Engineer: A tyrosine sits on a helix at this site, among lysines and arginines. The target is a LysR family transcriptional regulator from Chloroflexota, and the design is an 88-residue minibinder.

Target: MQDGITGELEWQMPRSQSPASSQPDPLRLRVKVWLERGDEVVLSEYRAQLLEAVAERGSVAAAAEALSLPVRTAWKKLREMEAAAGIPLLESGSGGSAGGRSTLTPEAHAMVEAFRRVAGPASDAAERGFADERRRFPR

Starting binder: MSDEELLRRYRNLPASLSVEVNGKRLGVVPDPDDPNVAYVVVRTPSGIMYRRVRITQLFAAISEAASFGFSDENYDRLRKAAEKRFRI

In silico complex, binder last:
Amino acid sequence: MQDGITGELEWQMPRSQSPASSQPDPLRLRVKVWLERGDEVVLSEYRAQLLEAVAERGSVAAAAEALSLPVRTAWKKLREMEAAAGIPLLESGSGGSAGGRSTLTPEAHAMVEAFRRVAGPASDAAERGFADERRRFPR
Amino acid sequence: MSDEELLRRYRNLPASLSVEVNGKRLGVVPDPDDPNVAYVVVRTPSGIMYRRVRITQLFAAISEAASFGFSDENYDRLRKAAEKRFRI
């Protein structure tokens, strides 16, 4: 009797045991920041990484591979992001269906840069604020 | 998370985080304690299997699971729900 066992793993990624530390990691407060219009996500850390990968690697297909993202999903996400943001994101001569060369528009660069300028300090403020509050713990 | 708890959460998934077609069900179970981890679970008449993934790999995992008889439309619906749930 095989295949009848529920929960049998086809693929299971083992929990990382390396680099498991023998010393406890410090407590950290984490935040997530995203840009939305209505209920639509426009930009997030993940989506900023997607746009940056397109700029760095010169194509949507190469960016998708770097992020372990199916190529057609990468294209759909980019088109949906354009619709939600209300600006063009890619300049490429191909226009994007085949995964040819692609570059970000100036508007896309500006949006990612603005996001990074705000998201980074927000995360830092959360960490600094928690570090201040942590001083009030008995230990 | 134990397999028993995972299966319990899988059974109770909101309709937005699962799709069921022809006796098969594909769902995404968020890890209750780690916002960067999710489980992609597929049930077929012959059994159930799952993968634990970080959310950065979630779309690839959903895509692989969808190859077990789910349409592109099924994949896209679940993808959009995952995007909203995990802000990706």

How should I read the results?

Analyst: Every structure and change in binding here is a computed prediction, not an experimental observation. Each candidate is compared with the reference, the best design so far.

Engineer: What do I55E, T56Y and S63F in helix 2 do, with R79Y in helix 3?

Analyst: Predicted affinity is much lower, with no reliable pose. In the reference, binder Thr56 rests against target Tyr46, and binder Arg79 forms a salt bridge with target Glu80. Tyrosines could crowd the first contact and cannot supply the charge for the second.

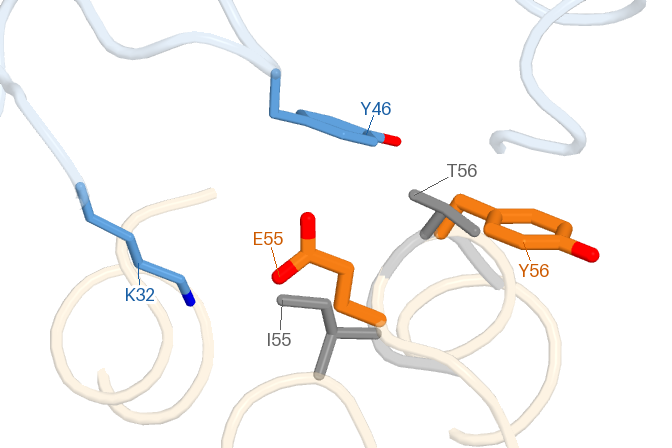
T56Y and I55E overlaid on the reference pose near target Lys32 and Tyr46, with old side chains gray, new ones orange and target residues blue. In every panel, a dashed line is a polar contact in that particular model; the text goes by what most predictions agree on, which may be fewer bonds.

Engineer: And P35E, N36S, R52H and F59Y?

Analyst: Predicted binding is essentially unchanged. Binder Tyr59 keeps the phenylalanine's packing against target Tyr46, Leu69 and Lys77, reaches Thr73 and hydrogen-bonds to Lys77. R52H removes a positive charge near target Arg15. Binder Thr56 and Arg79 lose some packing, however, perhaps cancelling those gains.

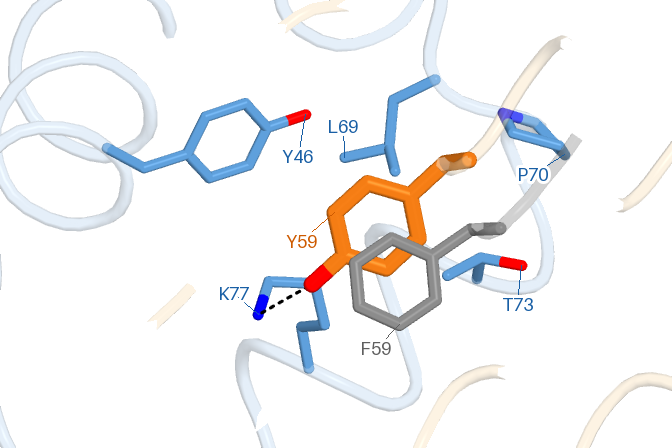
F59Y among target Tyr46, Leu69, Pro70, Thr73 and Lys77.

Engineer: How about N36D in a loop and M49L in strand 4?

Analyst: The pair performs about level in silico, so the starting design remains the reference. Binder Asp36 gains a salt bridge to target Arg30, while position 49 trades packing on target Glu10 for Trp11. The contacts don't explain why no benefit follows.

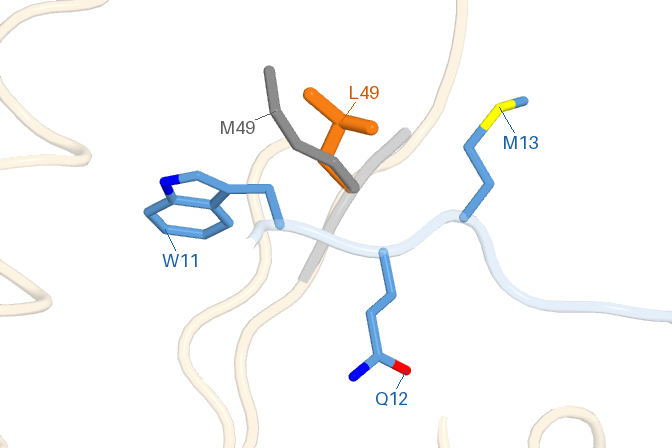
M49L near target Trp11, Gln12 and Met13, with the old binder overlaid on the new pose.

Engineer: What happens with G47N, R52W, K80Y and E83W?

Analyst: This is expected to be a far weaker binder, and its placement is uncertain. In helix 3 of the reference, Lys80 pairs with target Glu80, and Glu83 with target Arg47 and Lys77. Neutral aromatic rings cannot make those salt bridges, a plausible cost.

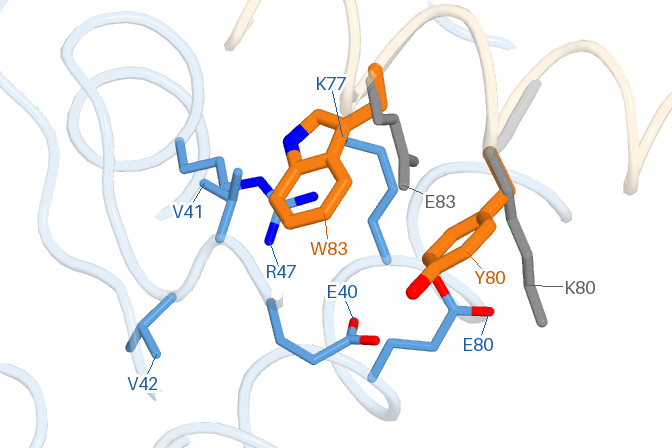
E83W and K80Y overlaid on the reference pose near target Arg47, Lys77 and Glu80.

Engineer: What if the charges stay, as in E83D with R87K?

Analyst: Predicted binding is reduced, and no dependable pose emerges. Aspartate has less reach than binder Glu83, and lysine lacks the flat tip of binder Arg87, which lies against target Trp34. Neither edit is isolated as the cause.

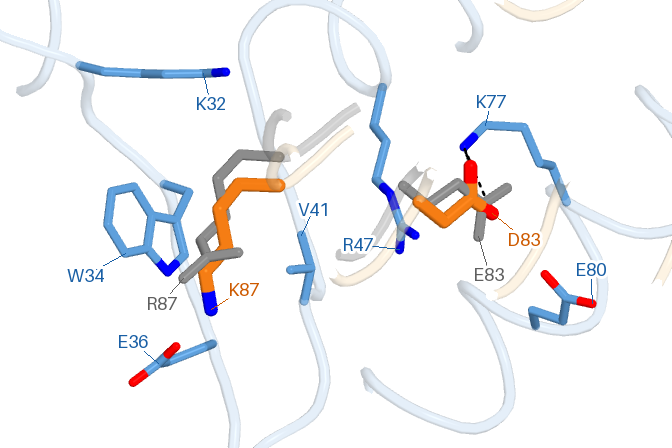
E83D and R87K near target Trp34, Arg47 and Lys77.

Engineer: And M49P, R51Q, R87G and I88L?

Analyst: They underperform badly in silico, without a settled pose. Proline may disrupt the binder's strand 4, where Arg51 leans on target Trp11. At the binder's tail, glycine leaves no side chain for target Trp34, and leucine reshapes the residue lying against target Tyr46.

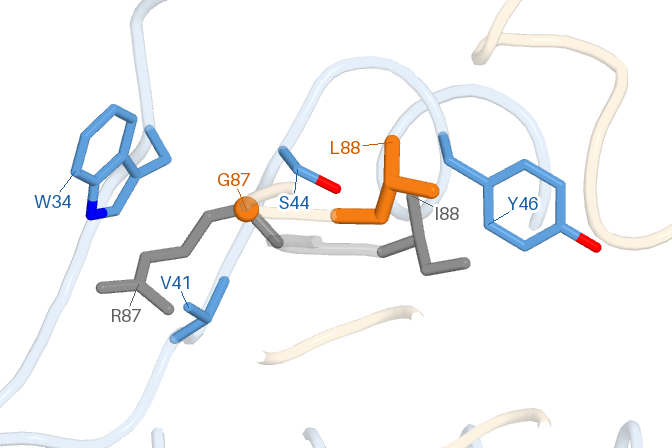
I88L and R87G near target Trp34, Ser44 and Tyr46.

Engineer: How do R79M, K80R, E83R and R87W fare?

Analyst: Predicted affinity is sharply lower, and the model cannot place the binder with confidence. Methionine gives up the pairing with target Glu80, while binder Arg83 would bring positive charge toward target Arg47 and Lys77. Repulsion there is a reasonable suspect.

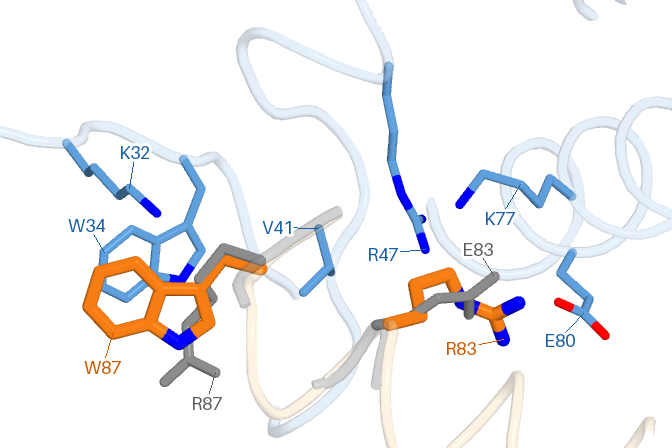
E83R and R87W overlaid on the reference pose near target Trp34, Arg47 and Lys77.

Engineer: What about S16D, I48Q, F59H and R87K?

Analyst: Predicted binding is greatly improved, and all four carry forward in the new reference. The pose shifts. Binder His59 keeps the phenylalanine's partners and adds target Thr73, and binder Glu83 now packs against target Lys77. A small polar ring may suit this partly charged patch, though tyrosine also reaches Thr73 without a net gain.

Binder Lys87 retains arginine's contacts, Asp16 has no steady partner, and Gln48 loses isoleucine's backbone hydrogen bond to target Gly7. The credit belongs to the set.

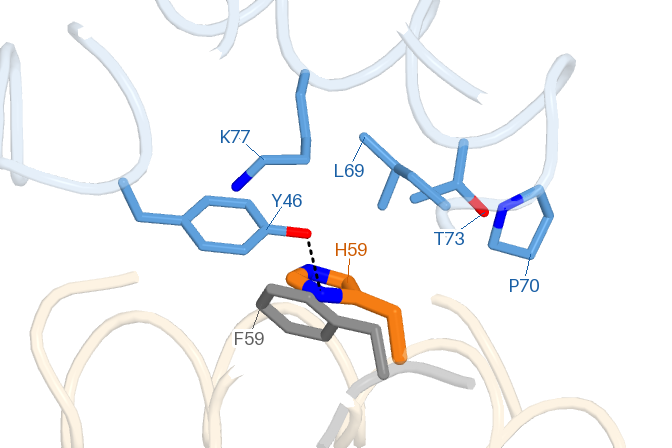
F59H among target Tyr46, Leu69, Pro70, Thr73 and Lys77.

Engineer: From there, what do V53Q and E83Y do?

Analyst: The expected result is a much weaker binder with an unresolved pose. Binder Val53 only grazes target Gln12, so suspicion falls mainly on losing Glu83's salt bridges to target Arg47 and Lys77.

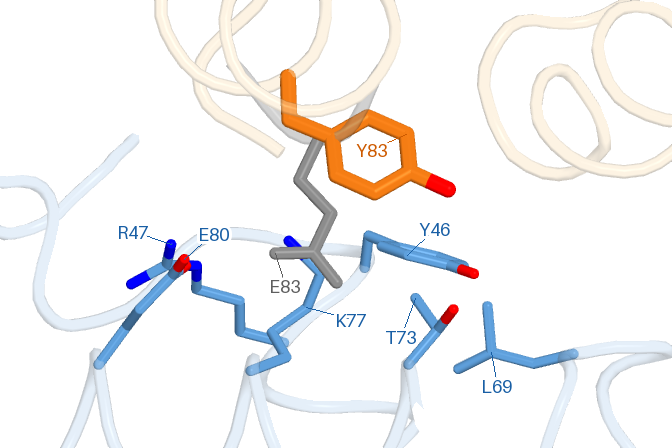
E83Y near target Arg47, Lys77 and Glu80.

Engineer: And L7E, P35L, R54Q and Y75S?

Analyst: That candidate underperforms heavily in silico and has no trustworthy pose. Glutamate puts a charge where Leu7, in the binder's helix 1, meets greasy target Ile5. Serine is probably too short to keep binder Tyr75's hydrogen bond to target Thr73.

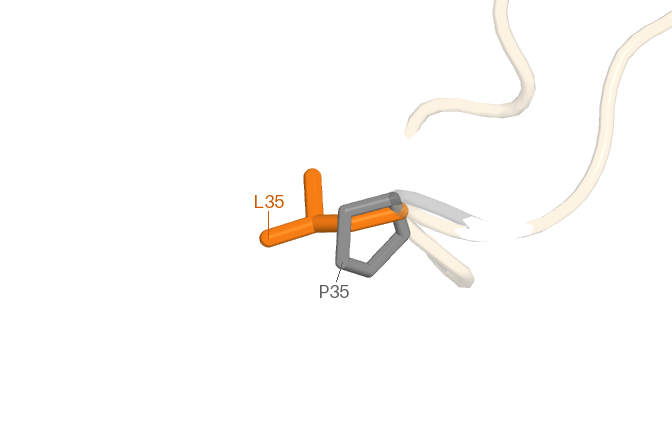
P35L overlaid on the reference pose, with no target residue close enough to draw.

Engineer: What about aromatic rings, with L7F and I88Y?

Analyst: Predicted affinity is far lower, with the pose in doubt. Binder Ile88 nestles against target Tyr46 and makes backbone hydrogen bonds with Arg47 and Lys77. A bulky ring might dislodge it, though phenylalanine could also fit poorly beside target Ile5.

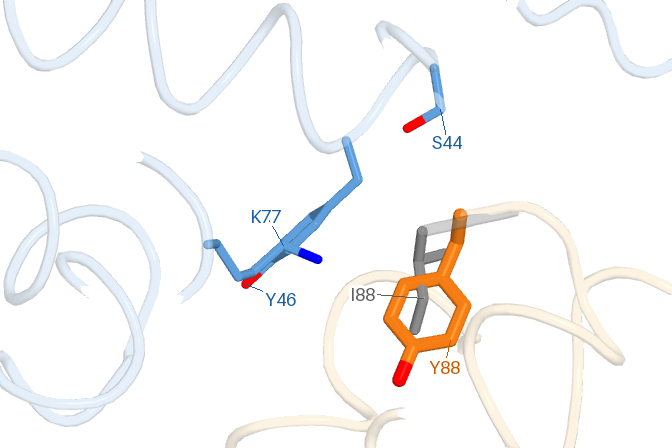
I88Y near target Ser44, Tyr46 and Lys77.

Engineer: How do D76E and R79Q in helix 3 compare?

Analyst: Predicted binding is greatly reduced, leaving no firm pose. Binder Asp76 pairs with target Lys76, and binder Arg79 with target Glu80. Glutamate keeps the charge but moves it outward, and neutral glutamine cannot form a salt bridge, so both pairings may suffer.

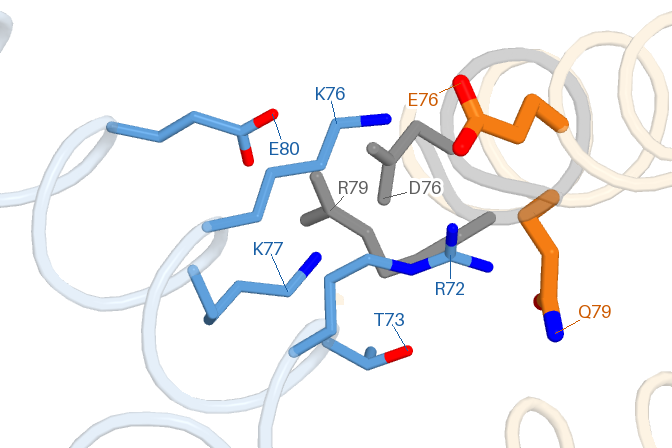
R79Q and D76E near target Thr73, Lys76 and Glu80.

Engineer: What of Q48A with K87R, which restores the arginine?

Analyst: It is expected to be a much weaker binder. Binder Arg87 touches target Trp34 and Ser44 as lysine does, and Ala48 packs against target Ile5, where glutamine skims Thr6, Gly7 and Glu8. These contacts don't account for the drop.

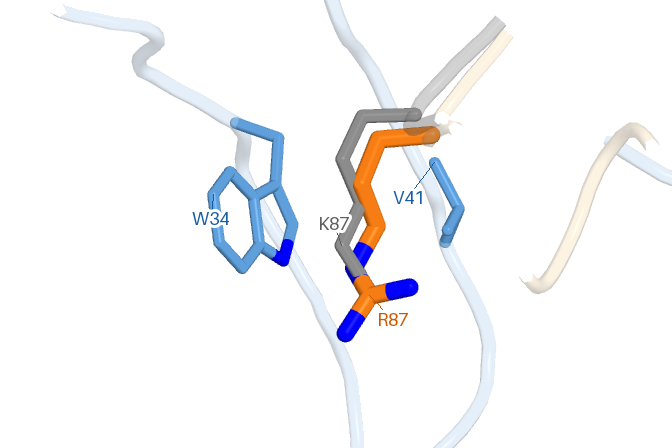
K87R beside target Trp34 and Val41.

Engineer: And L7W, I55M, E83D and K84Q?

Analyst: Predicted affinity is lower. The pose moves, with binder Trp7 meeting target Pro14 instead of Ile5 and Met55 brushing target Tyr46. Binder Gln84 hydrogen-bonds to target Val41's backbone, and new packing forms around target Trp11. Binder Asp83 keeps its salt bridges but no longer packs against target Lys77, hinting that length matters alongside charge.

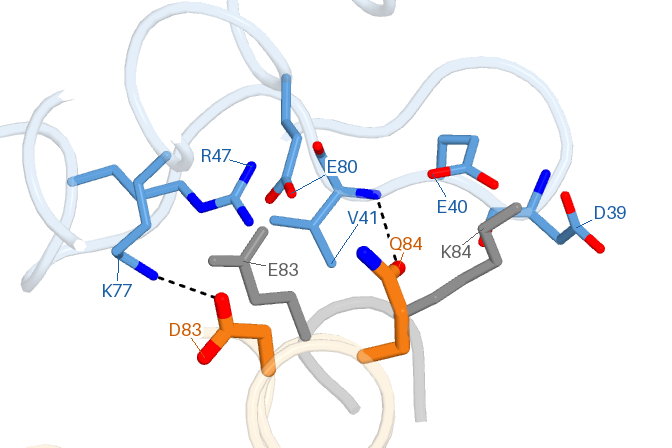
E83D and K84Q near target Val41, Arg47 and Lys77.

Engineer: What comes of R11Y, R79N, K84D and F86M?

Analyst: They underperform by a wide margin in silico, with no clear placement. Asparagine forfeits binder Arg79's bridge to target Glu80, and binder Asp84 would sit near acidic target Asp39 and Glu40, which probably repel it.

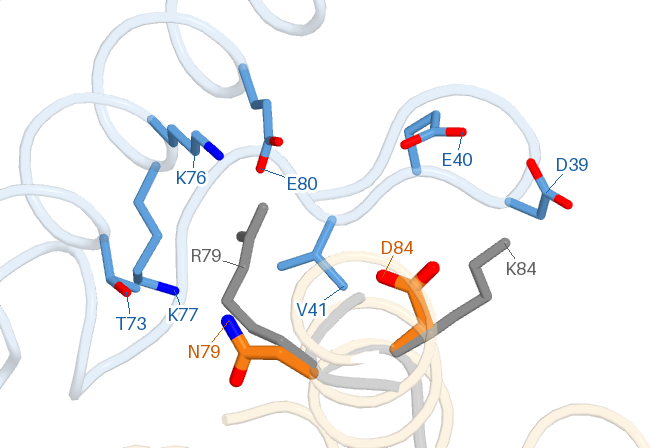
R79N and K84D overlaid on the reference pose near target Asp39, Glu40 and Glu80.

Engineer: How about D76Q and K87Y?

Analyst: Predicted binding is severely reduced, and the pose is unreliable. Glutamine removes the charge that pairs with target Lys76. Tyrosine may also fit poorly where the binder's flexible Lys87 lies along target Trp34.

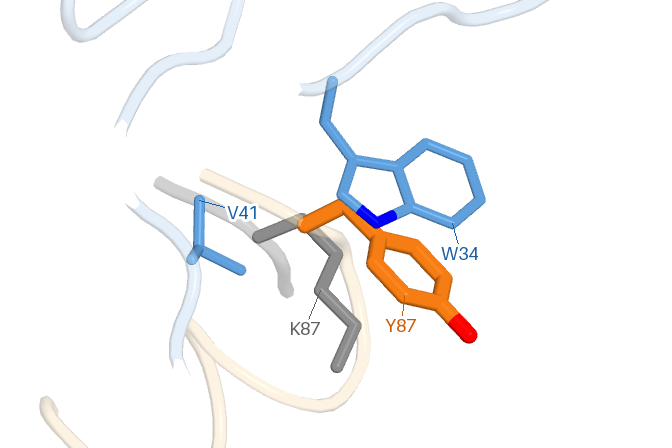
K87Y beside target Trp34 and Val41.

Engineer: And N36D with S63D?

Analyst: This candidate outperforms the reference in silico and replaces it, carrying both edits forward. Binder Asp36 bridges to target Arg30. In helix 2, where serine only grazes target Pro70, Asp63 packs against it and pairs with target Arg72. The pose shifts, adding salt bridges from binder Asp3 to target Arg15 and from binder Asp72 to target Lys76.

Acids plausibly suit these basic surroundings. N36D brings no gain in its earlier pairing with M49L, so S63D may matter more, but neither appears alone.

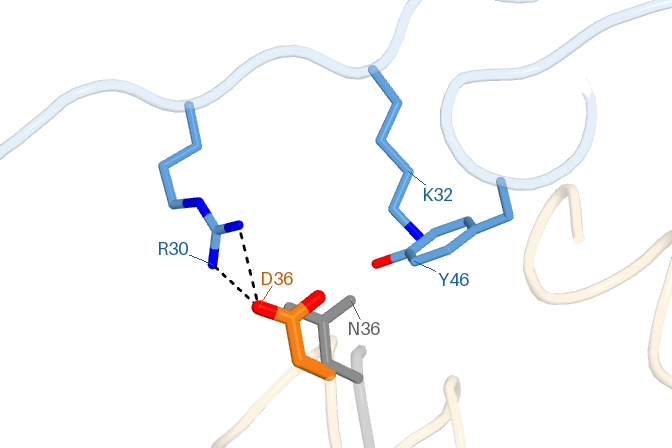
N36D near target Arg30, Lys32 and Tyr46.

Engineer: What do D36M and Y50L do?

Analyst: Predicted affinity is much lower. Binder Met36 loses the bridge to target Arg30, and Leu50 loses tyrosine's light touch on target Leu9 and Trp11. Binder Asp3 also parts from target Arg15. A new pairing of binder Lys84 with target Asp39 apparently cannot compensate.

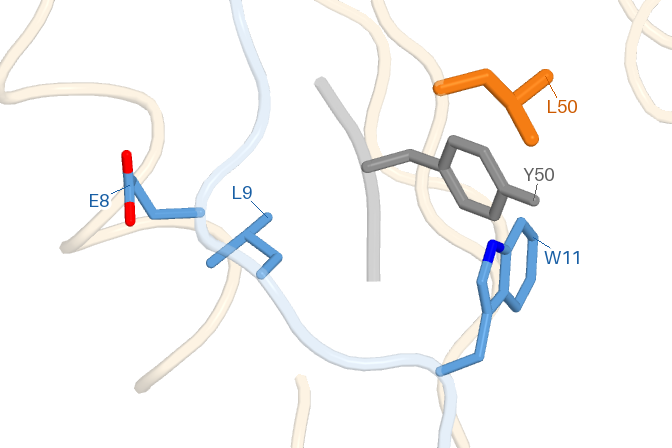
Y50L near target Glu8, Leu9 and Trp11.

Engineer: Which design is best overall?

Analyst: The one carrying S16D, N36D, I48Q, F59H, S63D and R87K. Its predicted affinity is far higher than the starting design's, and its interface is modelled with confidence.

Its sequence: MSDEELLRRYRNLPADLSVEVNGKRLGVVPDPDDPDVAYVVVRTPSGQMYRRVRITQLHAAIDEAASFGFSDENYDRLRKAAEKRFKI

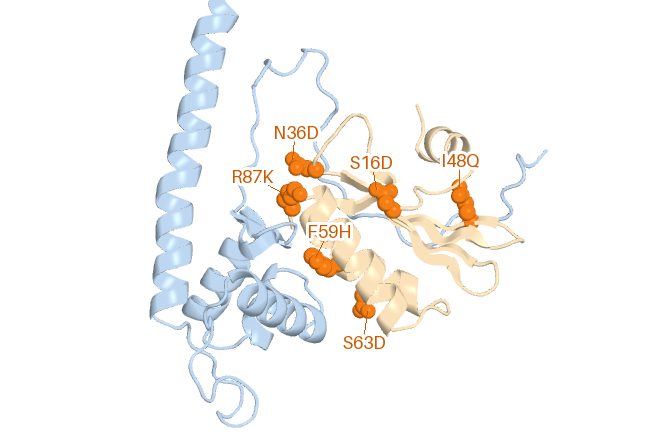
The whole final complex, with the target pale blue, the binder pale orange and side chains that differ from the start as orange spheres.

Engineer: So what does this target want from a binder?

Analyst: The predictions favor matched charges around a snugly packed center, though the edits come in groups, so each preference is an inference. Binder Ile55, Thr56 and Ile88 cover target Tyr46 with modest side chains. His59 sets a small ring against target Leu69, Thr73 and Lys77, Tyr75 hydrogen-bonds to target Thr73, and Lys87 lies along target Trp34.

Acids are favored at binder positions 3 and 36, facing target Arg15 and Arg30, and at 63, 72 and 76, facing target Arg72 and Lys76. Binder position 83 appears to need glutamate for target Arg47 and Lys77. Positive side chains suit binder positions 79 and 80, opposite target Glu80, and 84, opposite target Glu40.

The predictions argue against neutralizing or reversing helix 3's charges, changing the length of its contacting acids, or putting aromatic rings at binder positions 56, 83, 87 and 88.